# Fitting a minibinder to an OsmC family peroxiredoxin

A lysine near the end of a helix stands out on the target, a bacterial OsmC family peroxiredoxin, offering both a positive tip and a hydrocarbon stem to a 64-residue minibinder.

Target sequence: MSLTVQYRGGMSFVGRGPSGHPIPMDAAQEVGGGDTAPRPMELILAALGGCSGIDVVHILRKMRIPFDALEIRLHGTRRDEHPRRFTSIEVEYVFRGAGLADKRARLEEAVRLSQEKYCSVAAMLNQSAPISWRVTVEDNAQ

Starting binder: NEEEDERKLMKLFGAEDKDELEKKSDKFAIKYMDFERAQGNYDISEFTKEDELKAALEHPELIQ

A model of the two together, with the target as the first chain:
């Protein structure tokens, strides 16, 4: 896979990969950026949540488990000194839907398969920032 | 019909009740997904009982 990152002035950059969709990036105002786009480290967490979320959706469809919503909440702990990389990442998969409480073990199996087998981003990040995860089932606003 | 498909799946998978069938069906569905991906097929549509039965009859080697 190849991707180009173009300088756009200030501290602003735009990535474009094979899909052709733009990936804007900027720095915080506190460090001289324009605050016009996500920070690069946000994209690391977003890539993990997106990659794993796609796996989980696919697997749950094959298991015939419908759901009304999925929210993936990510928290990365960073070093206090440079490089301020993530040292650990916590991931919470929040499912909403009817009857999902009885399917918790199957939801967890789908997440485990993503995290341990299918998710390329998780495989890369685990080498430097161990990932822990959990599943939460929420009732719909009945 | 779905009840007939379920009975055929129970027989093919050697499952004695619905809970055992569900566990075996999940394992088969994942193995079949891996088989399809290896063939370049990334179909994300629902895997119905009819789909499962056809897949299991065509690929009994994937049954555990």
């Amino acid at each position: 896979m190849s991707l180009t990152v173009q300088y756009r002035g200030g501290m602003s950059f735009v990535g474009r990969g094979p899909s052709g969709h733009p990936i804007p990036m900027d720095a915080a105002q506190e460090v001289g950026g324009g605050d016009t786009a996500p920070r690069p480290m946000e994209l690391i967490l977003a890539a993990l949540g997106g990659c794993s979320g796609i796996d989980v959706v696919h697997i749950l469809r094959k298991m015939r488990i419908p759901f009304d919503a999925l929210e993936i909440r990510l928290h990365g702990t960073r070093r206090d000194e440079h490089p301020r990389r993530f040292t650990s990442i916590e991931v919470e998969y929040v499912f909403r839907g009817a009857g999902l409480a009885d399917k918790r073990a199957r939801l967890e199996e789908a997440v485990r398969l993503s995290q341990e087998k299918y998710c390329s981003v998780a495989a890369m990040l685990n080498q430097s920032a161990p990932i822990s995860w959990r599943v939460t089932v929420e009732d719909n606003a009945q | 019909n779905e009840e007939e498909d379920e009975r055929k799946l129970m027989k093919l998978f050697g499952a004695e009740d619905k809970d055992e069938l569900e566990k075996k069906s999940d394992k088969f569905a994942i193995k079949y997904m891996d088989f399809e991906r290896a063939q370049g097929n990334y179909d994300i549509s629902e895997f119905t009982k009819e789909d499962e039965l056809k897949a299991a009859l065509e690929h009994p080697e994937l049954i555990q």

All structures and outcomes here are computed predictions, untested by experiment.

That lysine is the target's K62. The binder's second helix lies against it and the target's I59, M63, L113 and Y118, while the following loop runs past the target's H58, R61 and R64. Binder residues discussed here are numbered 52 or lower, and target residues 58 or higher.

Each candidate makes one or more swaps in the reference, the best design so far. Swaps carry forward only when their candidate becomes the reference.

## 1. A29G

Problem: What does A29G do in the binder's second helix?

Solution: The candidate scores far below the reference. A29 rests against the target's K62, whereas the glycine version cannot be placed reliably. Glycine removes the methyl group and tends to loosen helices, and either effect could be responsible.

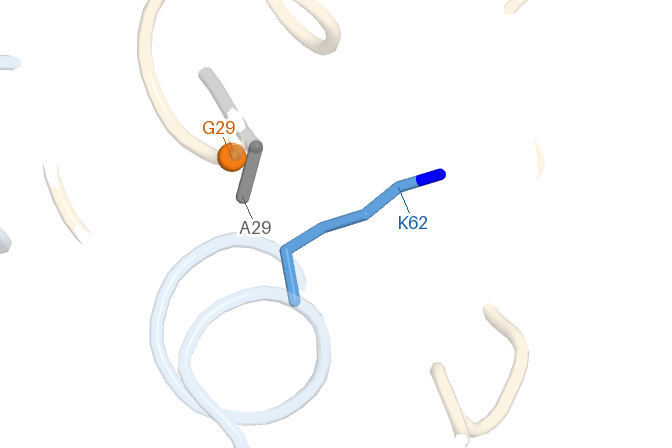
A29G beside the target's K62, with the old side chain gray, the new residue orange and the target blue. In every panel, a dashed line is a polar contact in that particular model; some don't hold up in repeat predictions, and the text doesn't count them.

## 2. D26N, E46D, F47I

Problem: How does the helix swap D26N fare with the loop swaps E46D and F47I?

Solution: Predicted binding is much weaker, with no dependable arrangement of the complex. D26N removes the charge that pairs with the target's R106, F47I replaces the ring against K62, and E46D shortens a side chain grazing R61 and R64. Their effects cannot be separated.

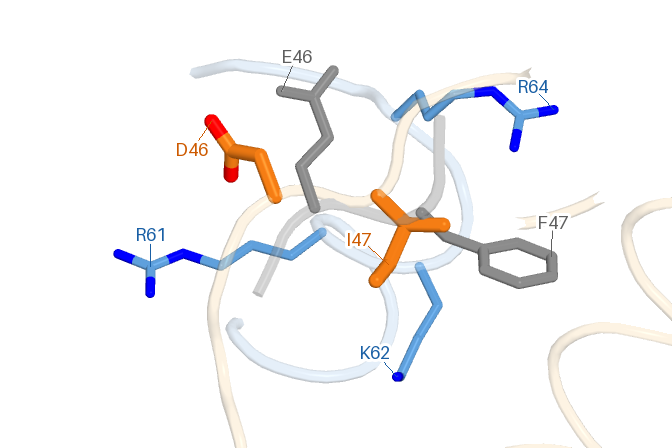
F47I and E46D with the target's R61, K62 and R64.

## 3. D26E, S45P, E46L, F47L

Problem: What follows from combining D26E, S45P, E46L and F47L?

Solution: This candidate falls far below the reference, and its position on the target is uncertain. D26E keeps the charge facing R106 but changes its reach. In the reference, S45 and F47 make backbone hydrogen bonds with the target's K62 and R64, an arrangement that proline and the new leucines may disturb.

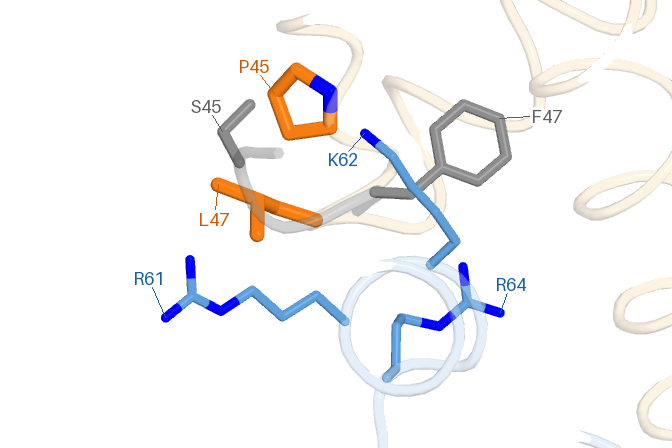
F47L and S45P, overlaid on the earlier design's pose, with the target's R61, K62 and R64.

## 4. E46Y

Problem: Does E46Y, an aromatic swap in the loop, make a difference?

Solution: It scores about level with the reference and is not kept. E46 only brushes the target's R61 and R64, while tyrosine lies against both and hydrogen-bonds to the R64 backbone. The binder's I44 and F47 also gain backbone hydrogen bonds with R61. The contacts do not explain why these additions bring no benefit.

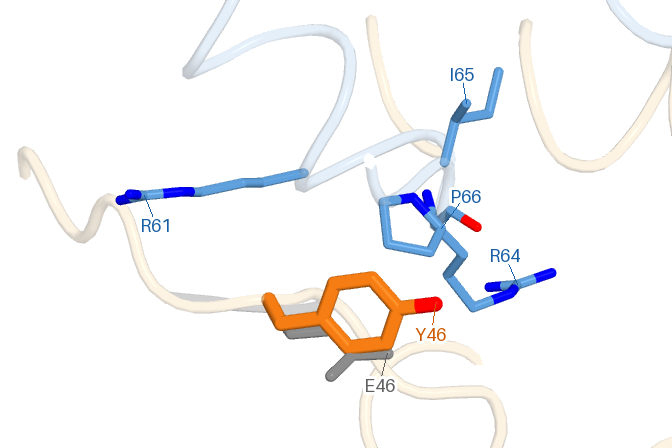
E46Y among the target's R61, R64, I65 and P66.

## 5. R37S, E46V, K49D

Problem: Where do R37S, E46V and K49D leave the design?

Solution: They leave it far below the reference, without a trustworthy placement. Serine is probably too short to keep R37's hydrogen bond to the target's H58. E46 and the third helix's K49 only skim the target, but their replacements could alter the binder's own shape.

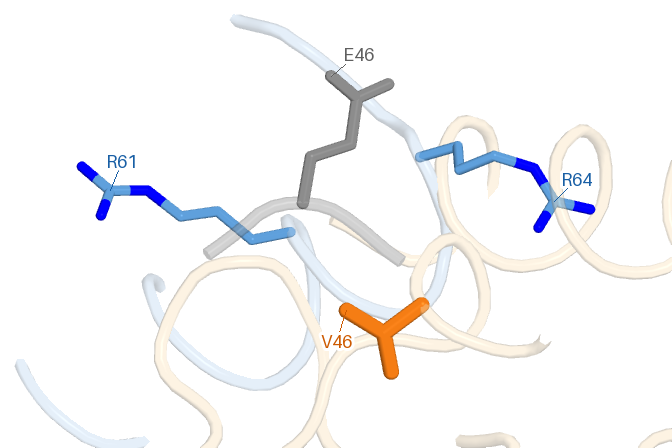
E46V, overlaid on the earlier design's pose, near the target's R61 and R64.

## 6. E46M

Problem: How does the loop swap E46M compare with the reference?

Solution: Predicted binding is stronger, and this candidate becomes the reference. Where glutamate hardly reached the target, methionine nestles against R61, R64 and P66. Its flexible, nonpolar chain plausibly suits the arginine stems and the proline ring, which tyrosine did not engage.

Elsewhere, the binder's E36 gains a salt bridge with K62, and I44 and F47 gain backbone hydrogen bonds with R61. D43 and S45 lose theirs with K62, and I30 leaves the target's M63.

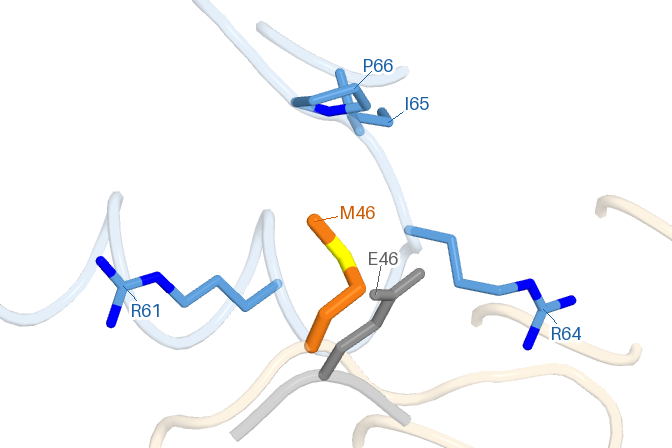
E46M among the target's R61, R64, I65 and P66.

## 7. E22Y

Problem: What happens with E22Y in the second helix?

Solution: Predicted binding weakens sharply, and no reliable complex emerges. E22 lies along the target's R106 and forms a salt bridge with it. Tyrosine is bulky and neutral, so the loss suggests that this charge pairing helps position the helix.

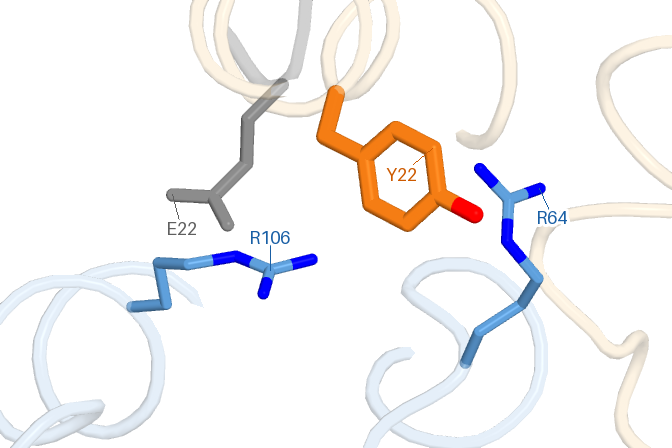
E22Y, overlaid on the earlier design's pose, with the target's R64 and R106.

## 8. D26N, I44L, S45E, E52Y

Problem: How do D26N, I44L, S45E and E52Y perform together?

Solution: The candidate scores far below the reference and cannot be located confidently on the target. D26N and E52Y remove acids that pair with the target's R106 and R64, respectively, while I44L and S45E alter the loop beside R61. Lost charge pairing is a possible cause, but no swap is isolated.

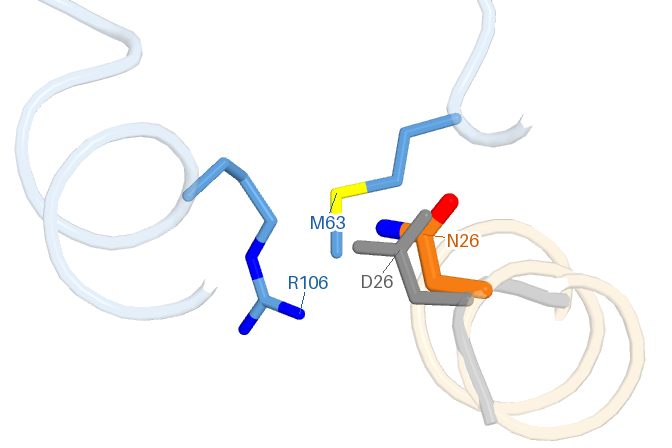
D26N beside the target's M63 and R106.

## 9. F47L

Problem: What does F47L do on its own?

Solution: It scores below the reference. Leucine still touches the target's K62 and keeps the backbone hydrogen bond with R64, but loses the backbone link to R61. The binder's E36 salt bridge and K49's contact with R64 also go, although S25, D43 and S45 gain hydrogen bonds. The phenyl ring may seat the loop better than leucine can.

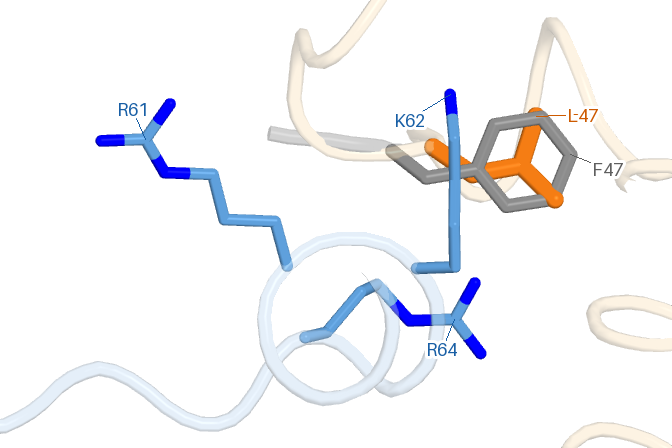
F47L with the target's R61, K62 and R64.

## 10. M46D

Problem: What is the effect of placing an acid in the loop through M46D?

Solution: Predicted binding is weaker. Methionine spans the target's R61, R64 and P66, whereas aspartate merely grazes R61. The binder's M33 and E36 lose contacts with K62, and several contacts of the starting design return. Despite the nearby arginines, reach and nonpolar surface appear more useful here than negative charge.

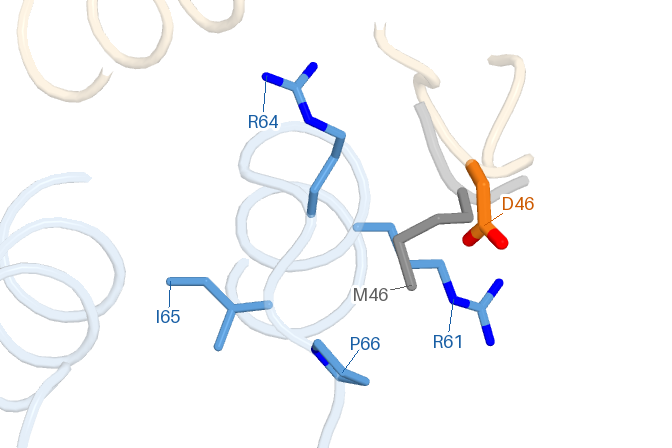
M46D among the target's R61, R64, I65 and P66.

## 11. E22L, D34A, F47Y, E52K

Problem: Where does a candidate with E22L, D34A, F47Y and E52K land?

Solution: It lands far below the reference, with its binding geometry unresolved. The binder's E22, D34 and E52 pair with the target's R106, K117 and R64, respectively, and all those acids disappear. F47Y also adds a hydroxyl to the ring beside K62. A poorer charge match seems likely, though the blame cannot be divided.

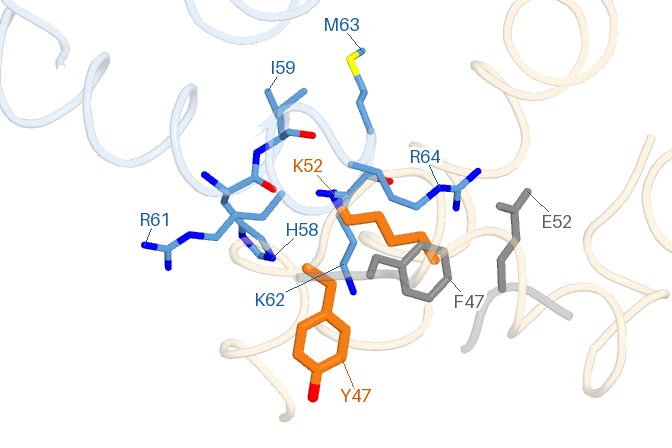
F47Y and E52K, overlaid on the earlier design's pose, with target residues including R61, K62 and R64.

## 12. Y32F, D34G, F47L

Problem: What comes of combining Y32F, D34G and F47L?

Solution: Predicted binding is much weaker, and the placement is unreliable. D34G removes a salt bridge to the target's K117 and a hydrogen bond to Y118, and puts glycine in a helix. F47L is already unfavorable alone, while Y32 only skims K62. The costs may add up.

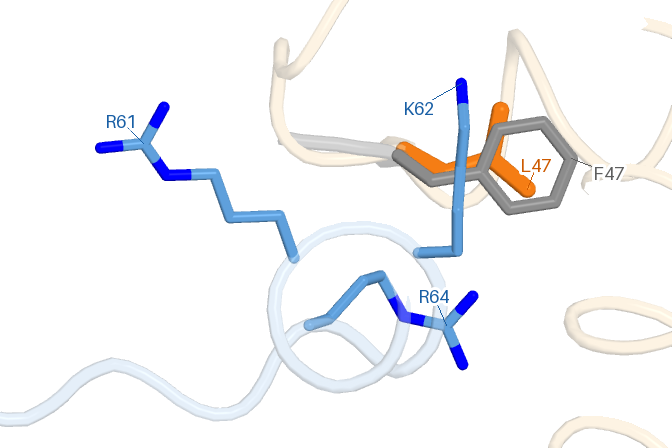
F47L near the target's R61, K62 and R64.

## 13. R37Y, S45A, F47W, K49F

Problem: How does the largely aromatic set R37Y, S45A, F47W and K49F fare?

Solution: It comes in below the reference. Y37 keeps a hydrogen bond to the target's H58 and adds packing against H58 and Y118, while A45 and F49 make much the same contacts as their predecessors. W47 stays on K62 but loses the backbone hydrogen bond with R64, and the binder's D34 no longer presses against Y118. The added bulk may shift the fit.

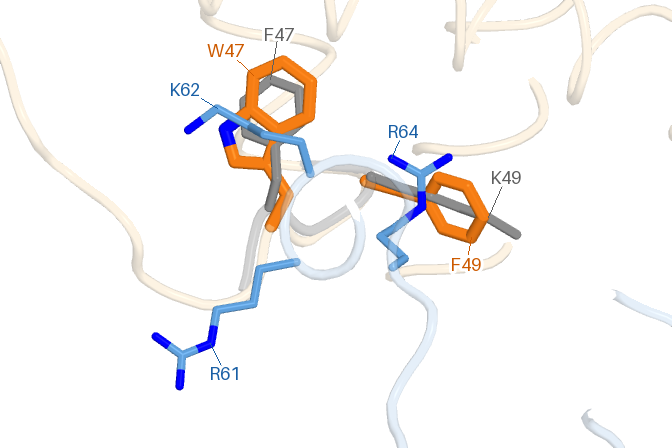
F47W and K49F with the target's R61, K62 and R64.

## 14. R37K, I44Y, K49L

Problem: What do R37K, I44Y and K49L do together?

Solution: The candidate scores above the reference and replaces it. Y44 keeps the backbone hydrogen bond with the target's R61 and adds packing against H58, while K37 gives up the hydrogen bond to that histidine. L49 preserves the contact with R64, to which the binder's S25 now hydrogen-bonds. Tyrosine against histidine is a plausible source of the gain, but the swaps share the credit.

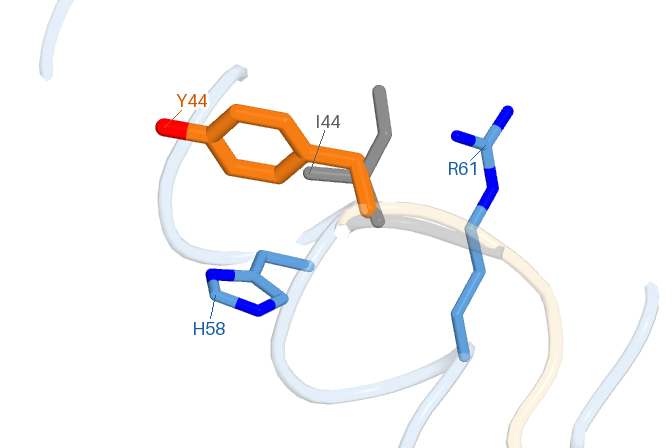
I44Y beside the target's H58 and R61.

## 15. M33T

Problem: How does the design respond to M33T in the second helix?

Solution: Predicted binding becomes far weaker. M33 reaches the target's H58, I59, K62 and Y118, and threonine keeps all but K62. Neighboring binder residues shift and gain contacts, but I30 loses I59. A short, polar, branched side chain probably fills this central space poorly and suits the helix less well.

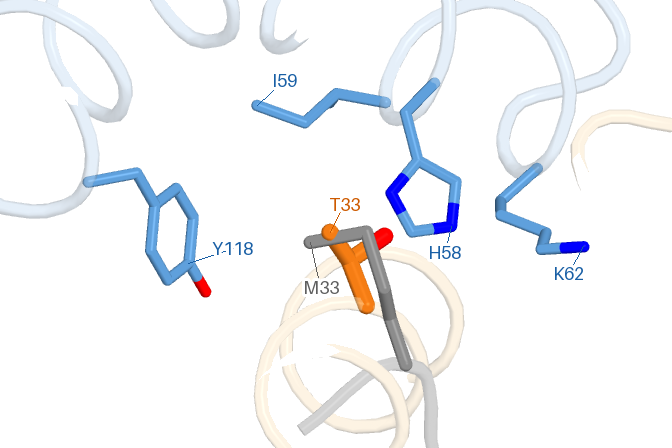
M33T among the target's H58, I59, K62 and Y118.

## 16. N41I, S45D, D51E, E52M

Problem: What results from N41I and S45D in the loop, with D51E and E52M in the third helix?

Solution: Predicted binding is stronger, making this the new reference. Positions 41 and 51 have no lasting target contact before or after, and D45, like serine, just brushes the target's R61. M52 trades a salt bridge with R64 for glancing contact with K62 and R64, and the binder's S25 loses its hydrogen bond. These contacts leave the improvement unexplained.

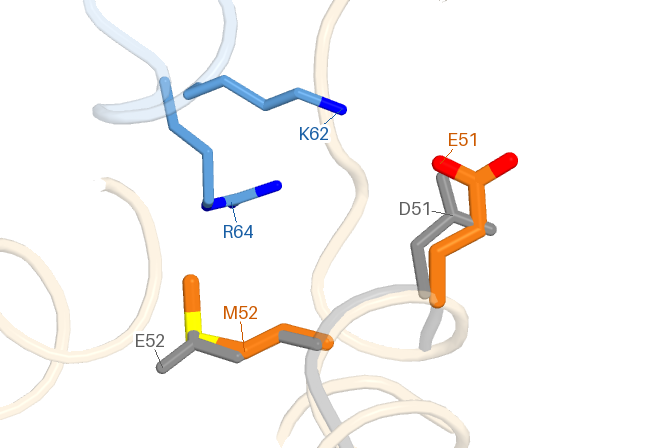
E52M and D51E with the target's K62 and R64.

## 17. F47N

Problem: What does the polar loop swap F47N bring?

Solution: The candidate scores far below the reference. Yet asparagine retains phenylalanine's contacts, adds a hydrogen bond to the target's K62 backbone and leans on R64. Contacts alone do not account for the drop, which may reflect the loss of the ring's broad nonpolar surface.

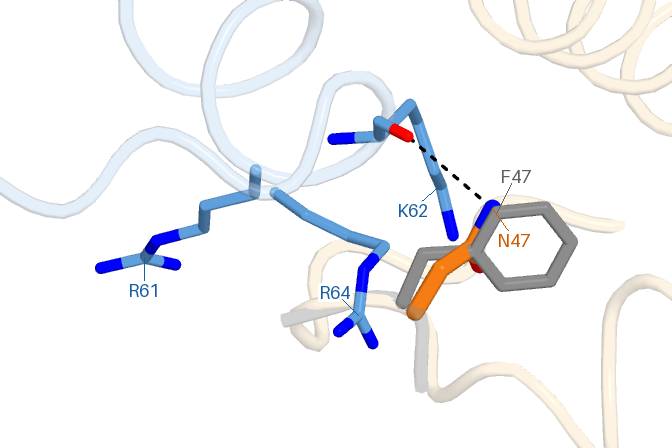
F47N with the target's R61, K62 and R64.

## 18. M46D

Problem: How does M46D fare in the present reference, between Y44 and D45?

Solution: Predicted binding is far weaker. Packing against the target's R61, R64 and P66 again shrinks to a light touch on R61. No other contacts change, supporting the inference that methionine's own packing matters.

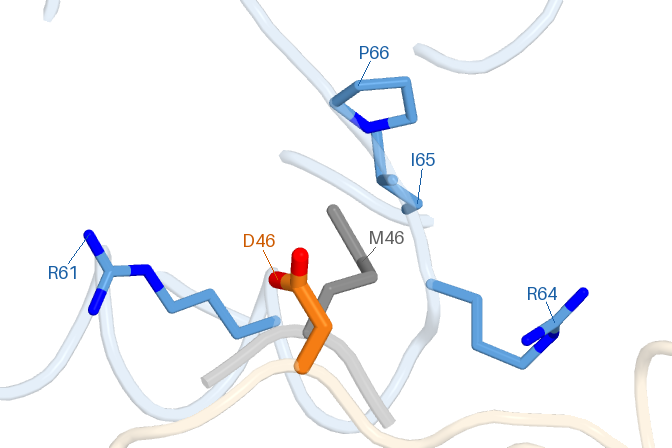
M46D beside the target's R61, R64, I65 and P66.

## What this target wants

Candidate 16 is the best overall, scoring far above the start with a confidently predicted interface. It carries R37K, N41I, I44Y, S45D, E46M, K49L, D51E and E52M.

Final binder: NEEEDERKLMKLFGAEDKDELEKKSDKFAIKYMDFEKAQGIYDYDMFTLEEMLKAALEHPELIQ

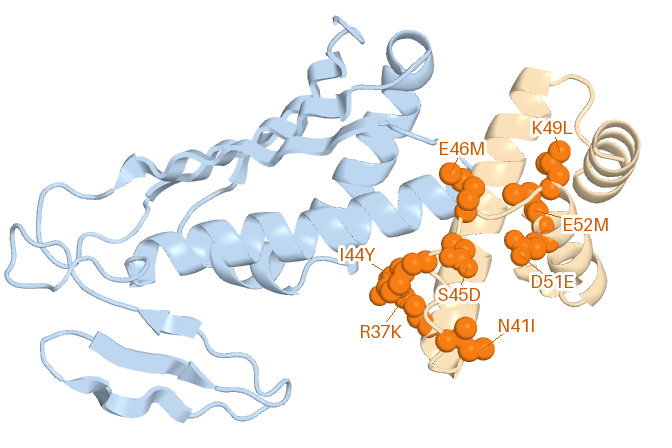
The final complex, with the target pale blue, the binder pale orange and side chains that differ from the start as orange spheres.

The predictions favor a binder helix with a nonpolar center flanked by acids. A29 meets the target's K62, I30 covers I59, M63 and L113, and the long M33 fits among H58, I59, K62 and Y118. Around them, E22 and D26 pair with the target's R106, D34 with K117, and E36 with K62. Single swaps support keeping E22, A29 and M33, while the case for the others rests on contacts or combined swaps.

In the binder's loop, the predictions favor backbone hydrogen bonds with the target's H58, R61 and R64, a flexible methionine at 46 reaching P66, and phenylalanine at 47 against K62. Y44 on H58 and the third helix's L49 on R64 complete the interface, though neither is tested alone.

The swaps to avoid, by these predictions, put tyrosine at 22, glycine at 29, threonine at 33, aspartate at 46, or leucine or asparagine at 47. Although the site is positively charged, acids are favored only in particular places, and elsewhere its lysine and arginine stems appear to want nonpolar partners.